Interviewer: The target is a thioredoxin family protein from Chloroflexota: MASTRGTQLTQEKFIQGMTTQQYIDQIKVNKDPFVSIYETVQVPLESLNLFNALSEPIKLAVFTADWCGDAMSTTPVILKLADKAPNIILQVFNRDDELELSNSLLPEHRAGTVPIFVVMDQDMNQKVRFIETANSLGAEH

The starting minibinder is: QRRRDLEDGQEEIVLRLAKRIMENWMREVEEREREREEDERRRGRRRRRRRRRRIRRRAARLLALVVALLQVVAELLAERR

Folding the sequences together gives this model.
């Protein structure tokens, strides 16, 4: 029973994540630009009103890596939105510390992709997963 | 048809809000890149094109991400009606 669920994003795993401040405190690469983006994000009040109207919180799990420029550029925006919005319970994970779980959230051919954002209800049912696309690097030659 | 019209309006609001967040992000990134370019002597047209393509790609990713998050919230709200 437990072995078939060892790589699932359970409530027990979810609560092991980090807050935004905890994640920032342990960033080793790209810290200054990450924090700069986070501090300058502006969240429209109308967006916050949408979250405030929810009758129950939603859960947001973020699997990210400080060495990834694509993740560094987008992750702080989502973290700021989650930190400002009522009714979002946010947990941040270092993807490199959660490789098996992270890969279980991806199609087999997309293993190793970062960042991953998972939106869930209070029962841990996944409502949407956001995965960086395979061609996110663009044409560099 | 009536439901499609309502869904179109909801999608427009979500897109508008997500664009505001993405545009704020893009302005901040472009400002930092402009400051960096002022410090460089050897910047070439090719290097600037690569940077701008990277910024645009990341903006598109950010927009899609924020849209999807706001849409989930909007759908959850609509389900209560």
């Amino acid at each position: 029973m437990a072995s078939t669920r060892g790589t699932q994003l359970t409530q027990e795993k979810f609560i092991q994540g980090m807050t935004t401040q905890q994640y920032i405190d342990q960033i080793k690469v790209n810290k200054d630009p990450f924090v700069s983006i986070y501090e300058t994000v502006q969240v429209p009040l109308e967006s916050l009103n949408l979250f405030n109207a929810l009758s129950e919180p939603i859960k947001l799990a973020v699997f990210t890596a400080d060495w990834c420029g694509d993740a560094m550029s987008t992750t702080p925006v989502i973290l700021k939105l989650a930190d400002k919005a009522p009714n979002i319970i946010l947990q941040v994970f270092n993807r490199d510390d959660e490789l098996e779980l992270s890969n279980s959230l991806l199609p087999e051919h997309r293993a190793g992709t970062v960042p991953i954002f998972v939106v869930m209800d209070q029962d841990m049912n996944q409502k949407v997963r956001f995965i960086e696309t395979a061609n996110s690097l663009g044409a560099e030659h | 048809q009536r439901r499609r019209d309502l869904e179109d309006g909801q999608e427009e609001i979500v897109l508008r809000l997500a664009k505001r967040i993405m545009e704020n992000w893009m302005r901040e990134v472009e400002e930092r890149e402009r400051e960096r370019e002022e410090d460089e002597r050897r910047r070439g047209r090719r290097r600037r094109r690569r940077r701008r393509r990277r910024i645009r790609r990341r903006a598109a990713r950010l927009l899609a991400l924020v849209v999807a998050l706001l849409q989930v919230v909007a759908e959850l709200l609509a389900e209560r009606r």

Where do they meet?

Designer: The binder's first helix runs past target P44, E46 and S47. Its second covers hydrophobic target residues, including L50, F51, L54 and F130, and reaches the acidic D70 and E132. All structures and binding effects here are model predictions, not measurements.

Interviewer: Would L17E hurt the binder's grip?

Designer: Yes, predicted binding weakens. The first-helix leucine packs against target P44, E46 and S47. Glutamate gains hydrogen bonds to S47 but leaves P44, and its negative charge probably sits badly beside E46.

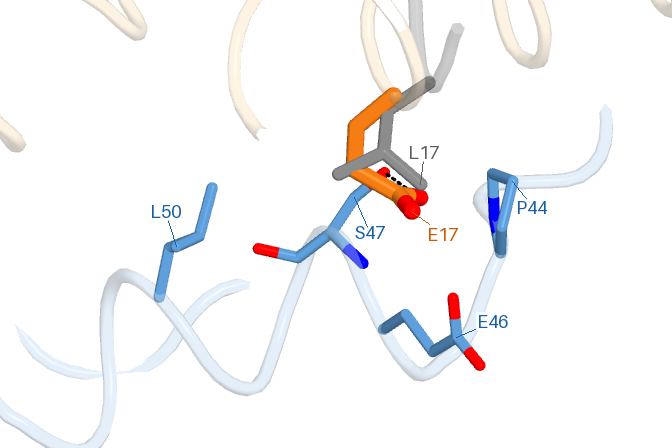
L17E near target P44, E46, S47 and L50, with the old side chain gray, the new one orange and target residues blue. The close-ups each come from a single predicted structure, whose polar contacts are dashed; the discussion ignores those that don't recur across predictions.

Interviewer: What does L17S do to affinity?

Designer: It raises predicted affinity, and this mutant becomes the parent. Serine trades leucine's packing for hydrogen bonds to target E46 and S47, while binder I13 settles against E46 and L50. A small, uncharged polar group seems to suit this spot.

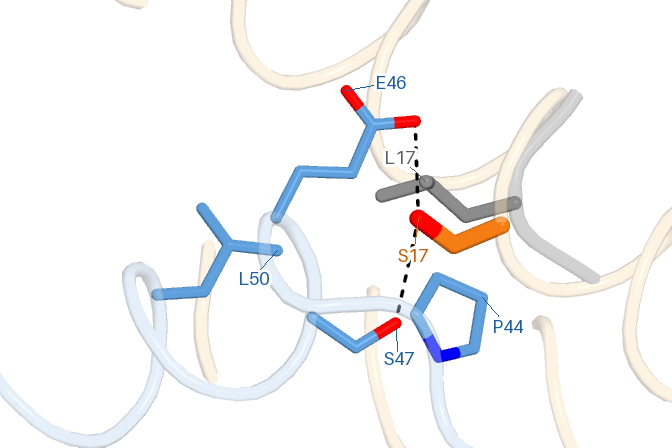
L17S near target P44, E46, S47 and L50.

Interviewer: Weaker or stronger with A60T+L70F?

Designer: Weaker, in the model. Position 60 has no steady contact either way. At 70, in the second helix, phenylalanine extends leucine's contact with target F51 to S47 and L81, but binder S17 loses its bond to S47. Crowding is plausible, though neither replacement is isolated.

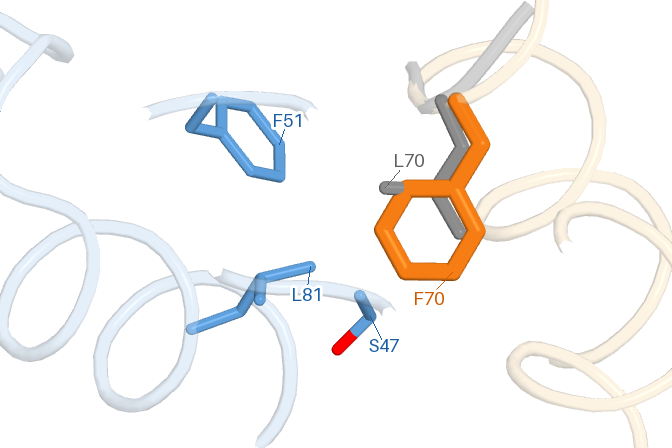
L70F near target S47, F51 and L81.

Interviewer: Is binding lost with L77I?

Designer: No, it should hold about steady, and the parent stays. Both isomers pack against target L50, A53 and L54, so this position, late in the second helix, apparently tolerates either shape.

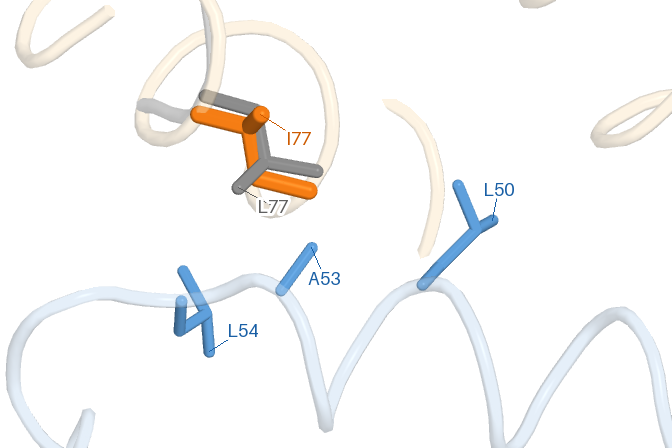
L77I near target L50, A53 and L54.

Interviewer: Is L65V+L69A favourable?

Designer: No, it is predicted to be strongly unfavourable. In the parent, L65 packs against target I78, F117 and F130, and L69 against F51, L81 and V119. Shortening both probably hollows out the hydrophobic centre, but the mutant cannot be placed reliably, so its contacts are unknown.

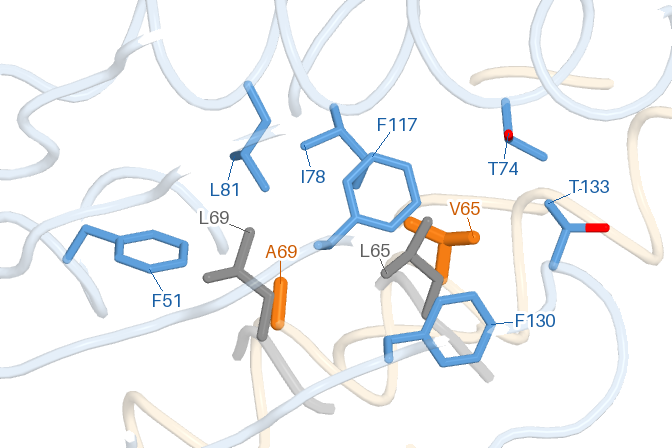
L65V+L69A near target F51, I78, L81, F117 and F130.

Interviewer: Is binding preserved with L70W?

Designer: No, modelled binding falls sharply. Tryptophan goes beyond leucine's contact with target F51, reaching S47, L50 and L81 and hydrogen bonding to the S47 backbone. Yet binder I13, S17 and N24 each lose a contact, suggesting that the large ring disturbs the first helix.

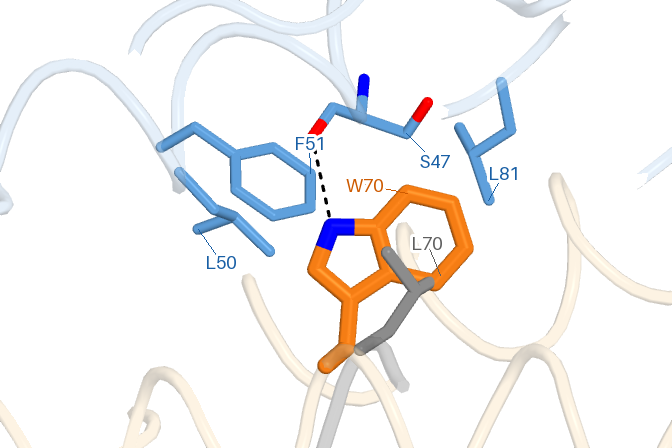
L70W near target S47, L50, F51 and L81.

Interviewer: Would R32K hurt the grip?

Designer: No, expected binding barely changes, so the parent is kept. Lysine, also long and positive, preserves arginine's hydrogen bond from the first helix to target S36.

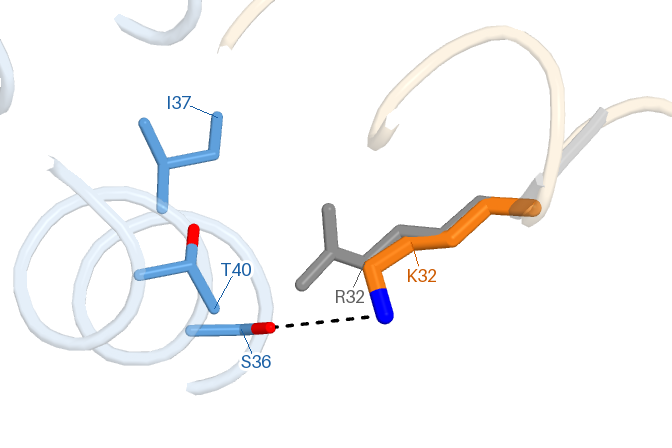
R32K near target S36, I37 and T40.

Interviewer: What does S17Y+R61H do to affinity?

Designer: It lowers predicted affinity greatly. The parent's S17 bonds to target E46 and S47, and its R61 forms salt bridges with D70 and E132. Tyrosine may be too bulky, and histidine is shorter and mostly uncharged. With no trustworthy placement for the mutant, either could be responsible.

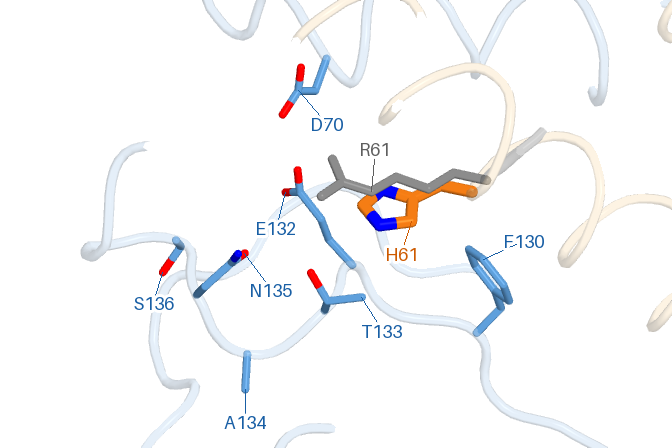
R61H near target D70, F130, E132 and T133.

Interviewer: Weaker or stronger with R32A+R57A?

Designer: Much weaker, by prediction. Alanine at 32 gives up the hydrogen bond to target S36. R57 has no steady contact in this parent, while alanine there touches target L137. The lost bond may matter, as may removing positive charge near an acidic surface.

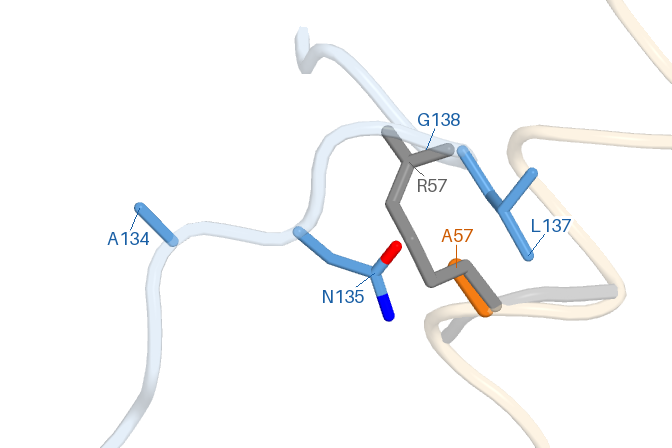
R57A near target A134, N135, L137 and G138.

Interviewer: Is binding lost with R57P+L70F?

Designer: Yes, computed binding declines steeply. Neither residue at 57 holds a steady contact, but proline lacks the backbone hydrogen a helix needs and may distort it. Phenylalanine again adds target S47 and L81 to F51, and may share the blame.

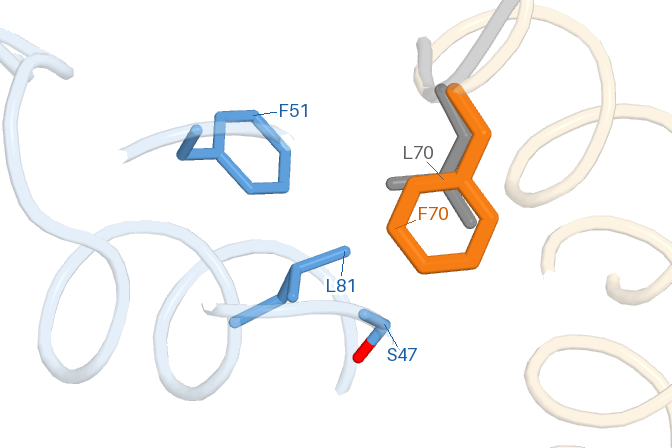
L70F near target S47, F51 and L81.

Interviewer: Is V73I+R80A favourable?

Designer: No, the prediction is unfavourable. Isoleucine meets the same target residues as valine, L50, F51 and L54, while alanine at the binder's end drops arginine's hydrogen bond to target S55. Binder L65 and L69 also lose some packing, so the extra bulk may lift the helix, though the lost bond could matter too.

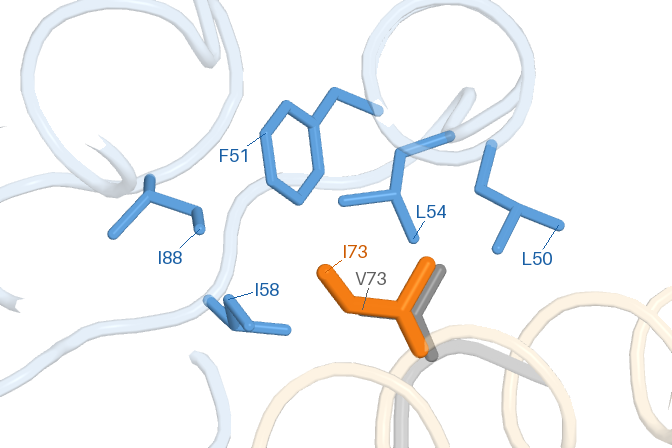
V73I near target L50, F51 and L54.

Interviewer: Is binding preserved with I13A+R32N?

Designer: No, it is predicted to drop a long way. I13 packs against target E46 and L50, whereas alanine only grazes E46. Asparagine at 32 fails to keep the bond to target S36. Both ends of the first helix's contact strip lose something, and their shares cannot be separated.

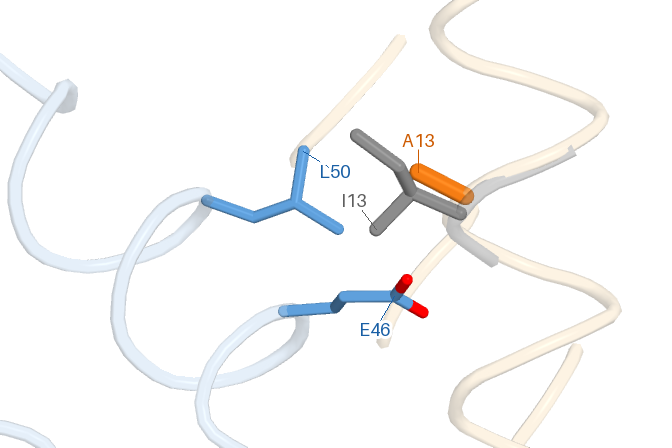
I13A near target E46 and L50.

Interviewer: Would A64V+L70I hurt the grip?

Designer: Yes, severely, in the model. Valine loses alanine's contact with target F130. Isoleucine still touches target F51, but binder L69 comes away from F51 and V119. Both new residues branch close to the backbone, which helices tend to disfavour, and may shift the packing.

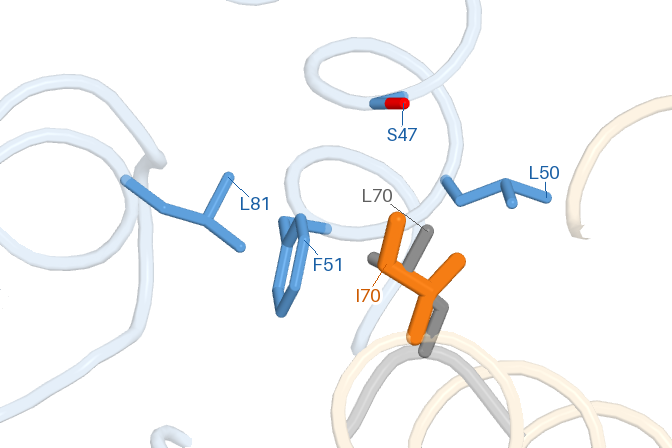
L70I near target S47, L50, F51 and L81.

Interviewer: What does E28V+V73A do to affinity?

Designer: Predicted affinity rises, making this mutant the parent. Glutamate at 28 touches target T40, and valine adds I37, a fitting hydrophobic partner. Alanine at 73 keeps valine's contacts with target L50, F51 and L54, perhaps letting the helix sit closer. Binder R20 gains a salt bridge to target E46, while R61 loses its bridge to D70. Either replacement could supply the gain.

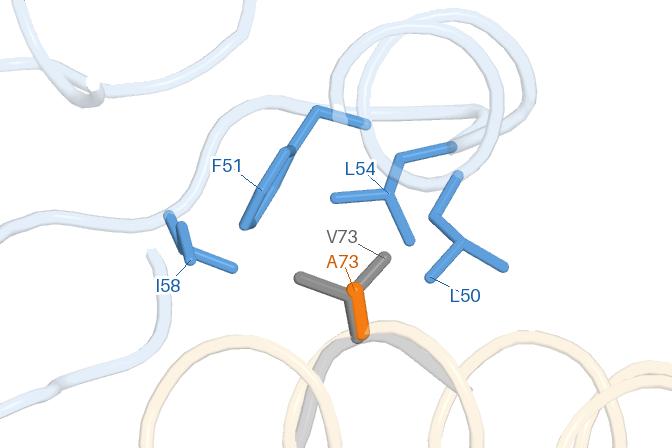
V73A near target L50, F51 and L54.

Interviewer: Weaker or stronger with L65A+L70F?

Designer: Weaker is the prediction. Alanine at 65 keeps target F117 and F130 but no longer reaches I78. Phenylalanine at 70 swaps target L50 for L81, and binder I13 loses its hold on E46 and L50. Thinner central packing and crowding could both contribute.

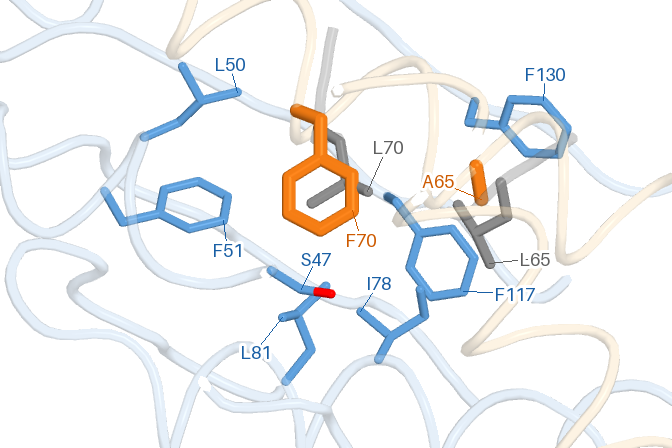
L65A+L70F near target S47, L50, F51, I78, L81, F117 and F130.

Interviewer: Is binding lost with R61S+A68E?

Designer: No, it is expected to stay about level, and the parent remains. R61 packs against target F130, E132 and T133, bonds to the I131 backbone and forms a salt bridge with E132. Serine keeps only a hydrogen bond to E132. Glutamate at 68 packs on target F130, which alanine merely brushes. That might compensate, or R61 may matter less than its contacts suggest.

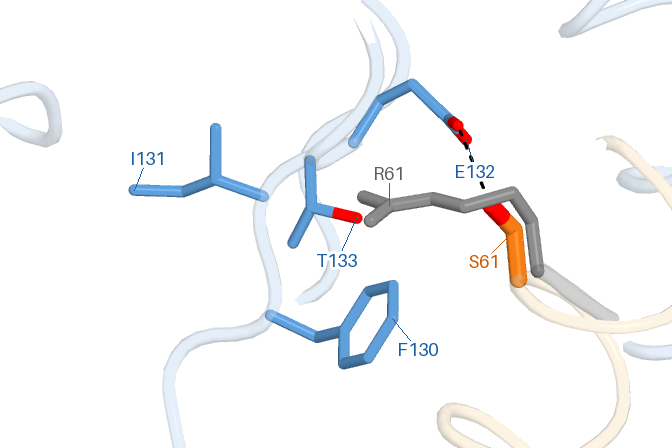
R61S near target F130, I131, E132 and T133.

Interviewer: Which design comes out best overall?

Designer: The one carrying L17S+E28V+V73A, which has a confidently modelled interface and is predicted to bind better than the start: QRRRDLEDGQEEIVLRSAKRIMENWMRVVEEREREREEDERRRGRRRRRRRRRRIRRRAARLLALVVALLQVAAELLAERR

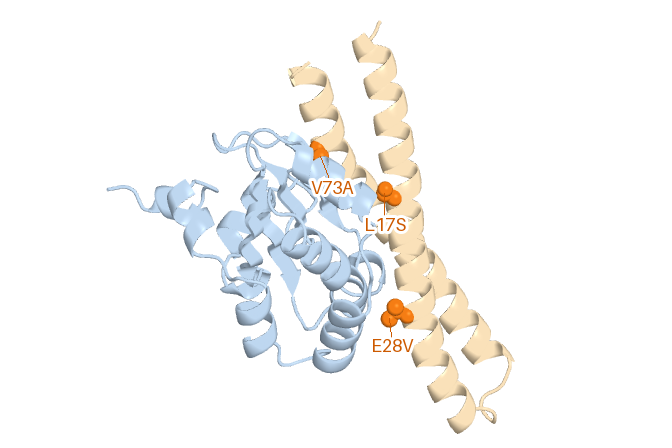
The final complex, with the target pale blue, the binder pale orange and side chains that differ from the start as orange spheres.

Interviewer: What does this target want from a binder?

Designer: The predictions favor a hydrophobic second-helix face, with leucines at 65 and 69 covering target F51, I78, L81, F117 and F130. Position 70 does best as leucine, and 77 accepts leucine or isoleucine. On the first helix, they favor serine at 17 beside target E46 and S47, and arginine or lysine at 32 for S36. Valine at 28 and alanine at 73 are supported as a pair. Keeping isoleucine at 13 looks prudent, while 61 may have some freedom.

They argue against glutamate at 17 and tryptophan at 70. On the less direct evidence of paired replacements, they also discourage phenylalanine or isoleucine at 70, shrinking the central leucines, shortening 32 and putting proline in the second helix.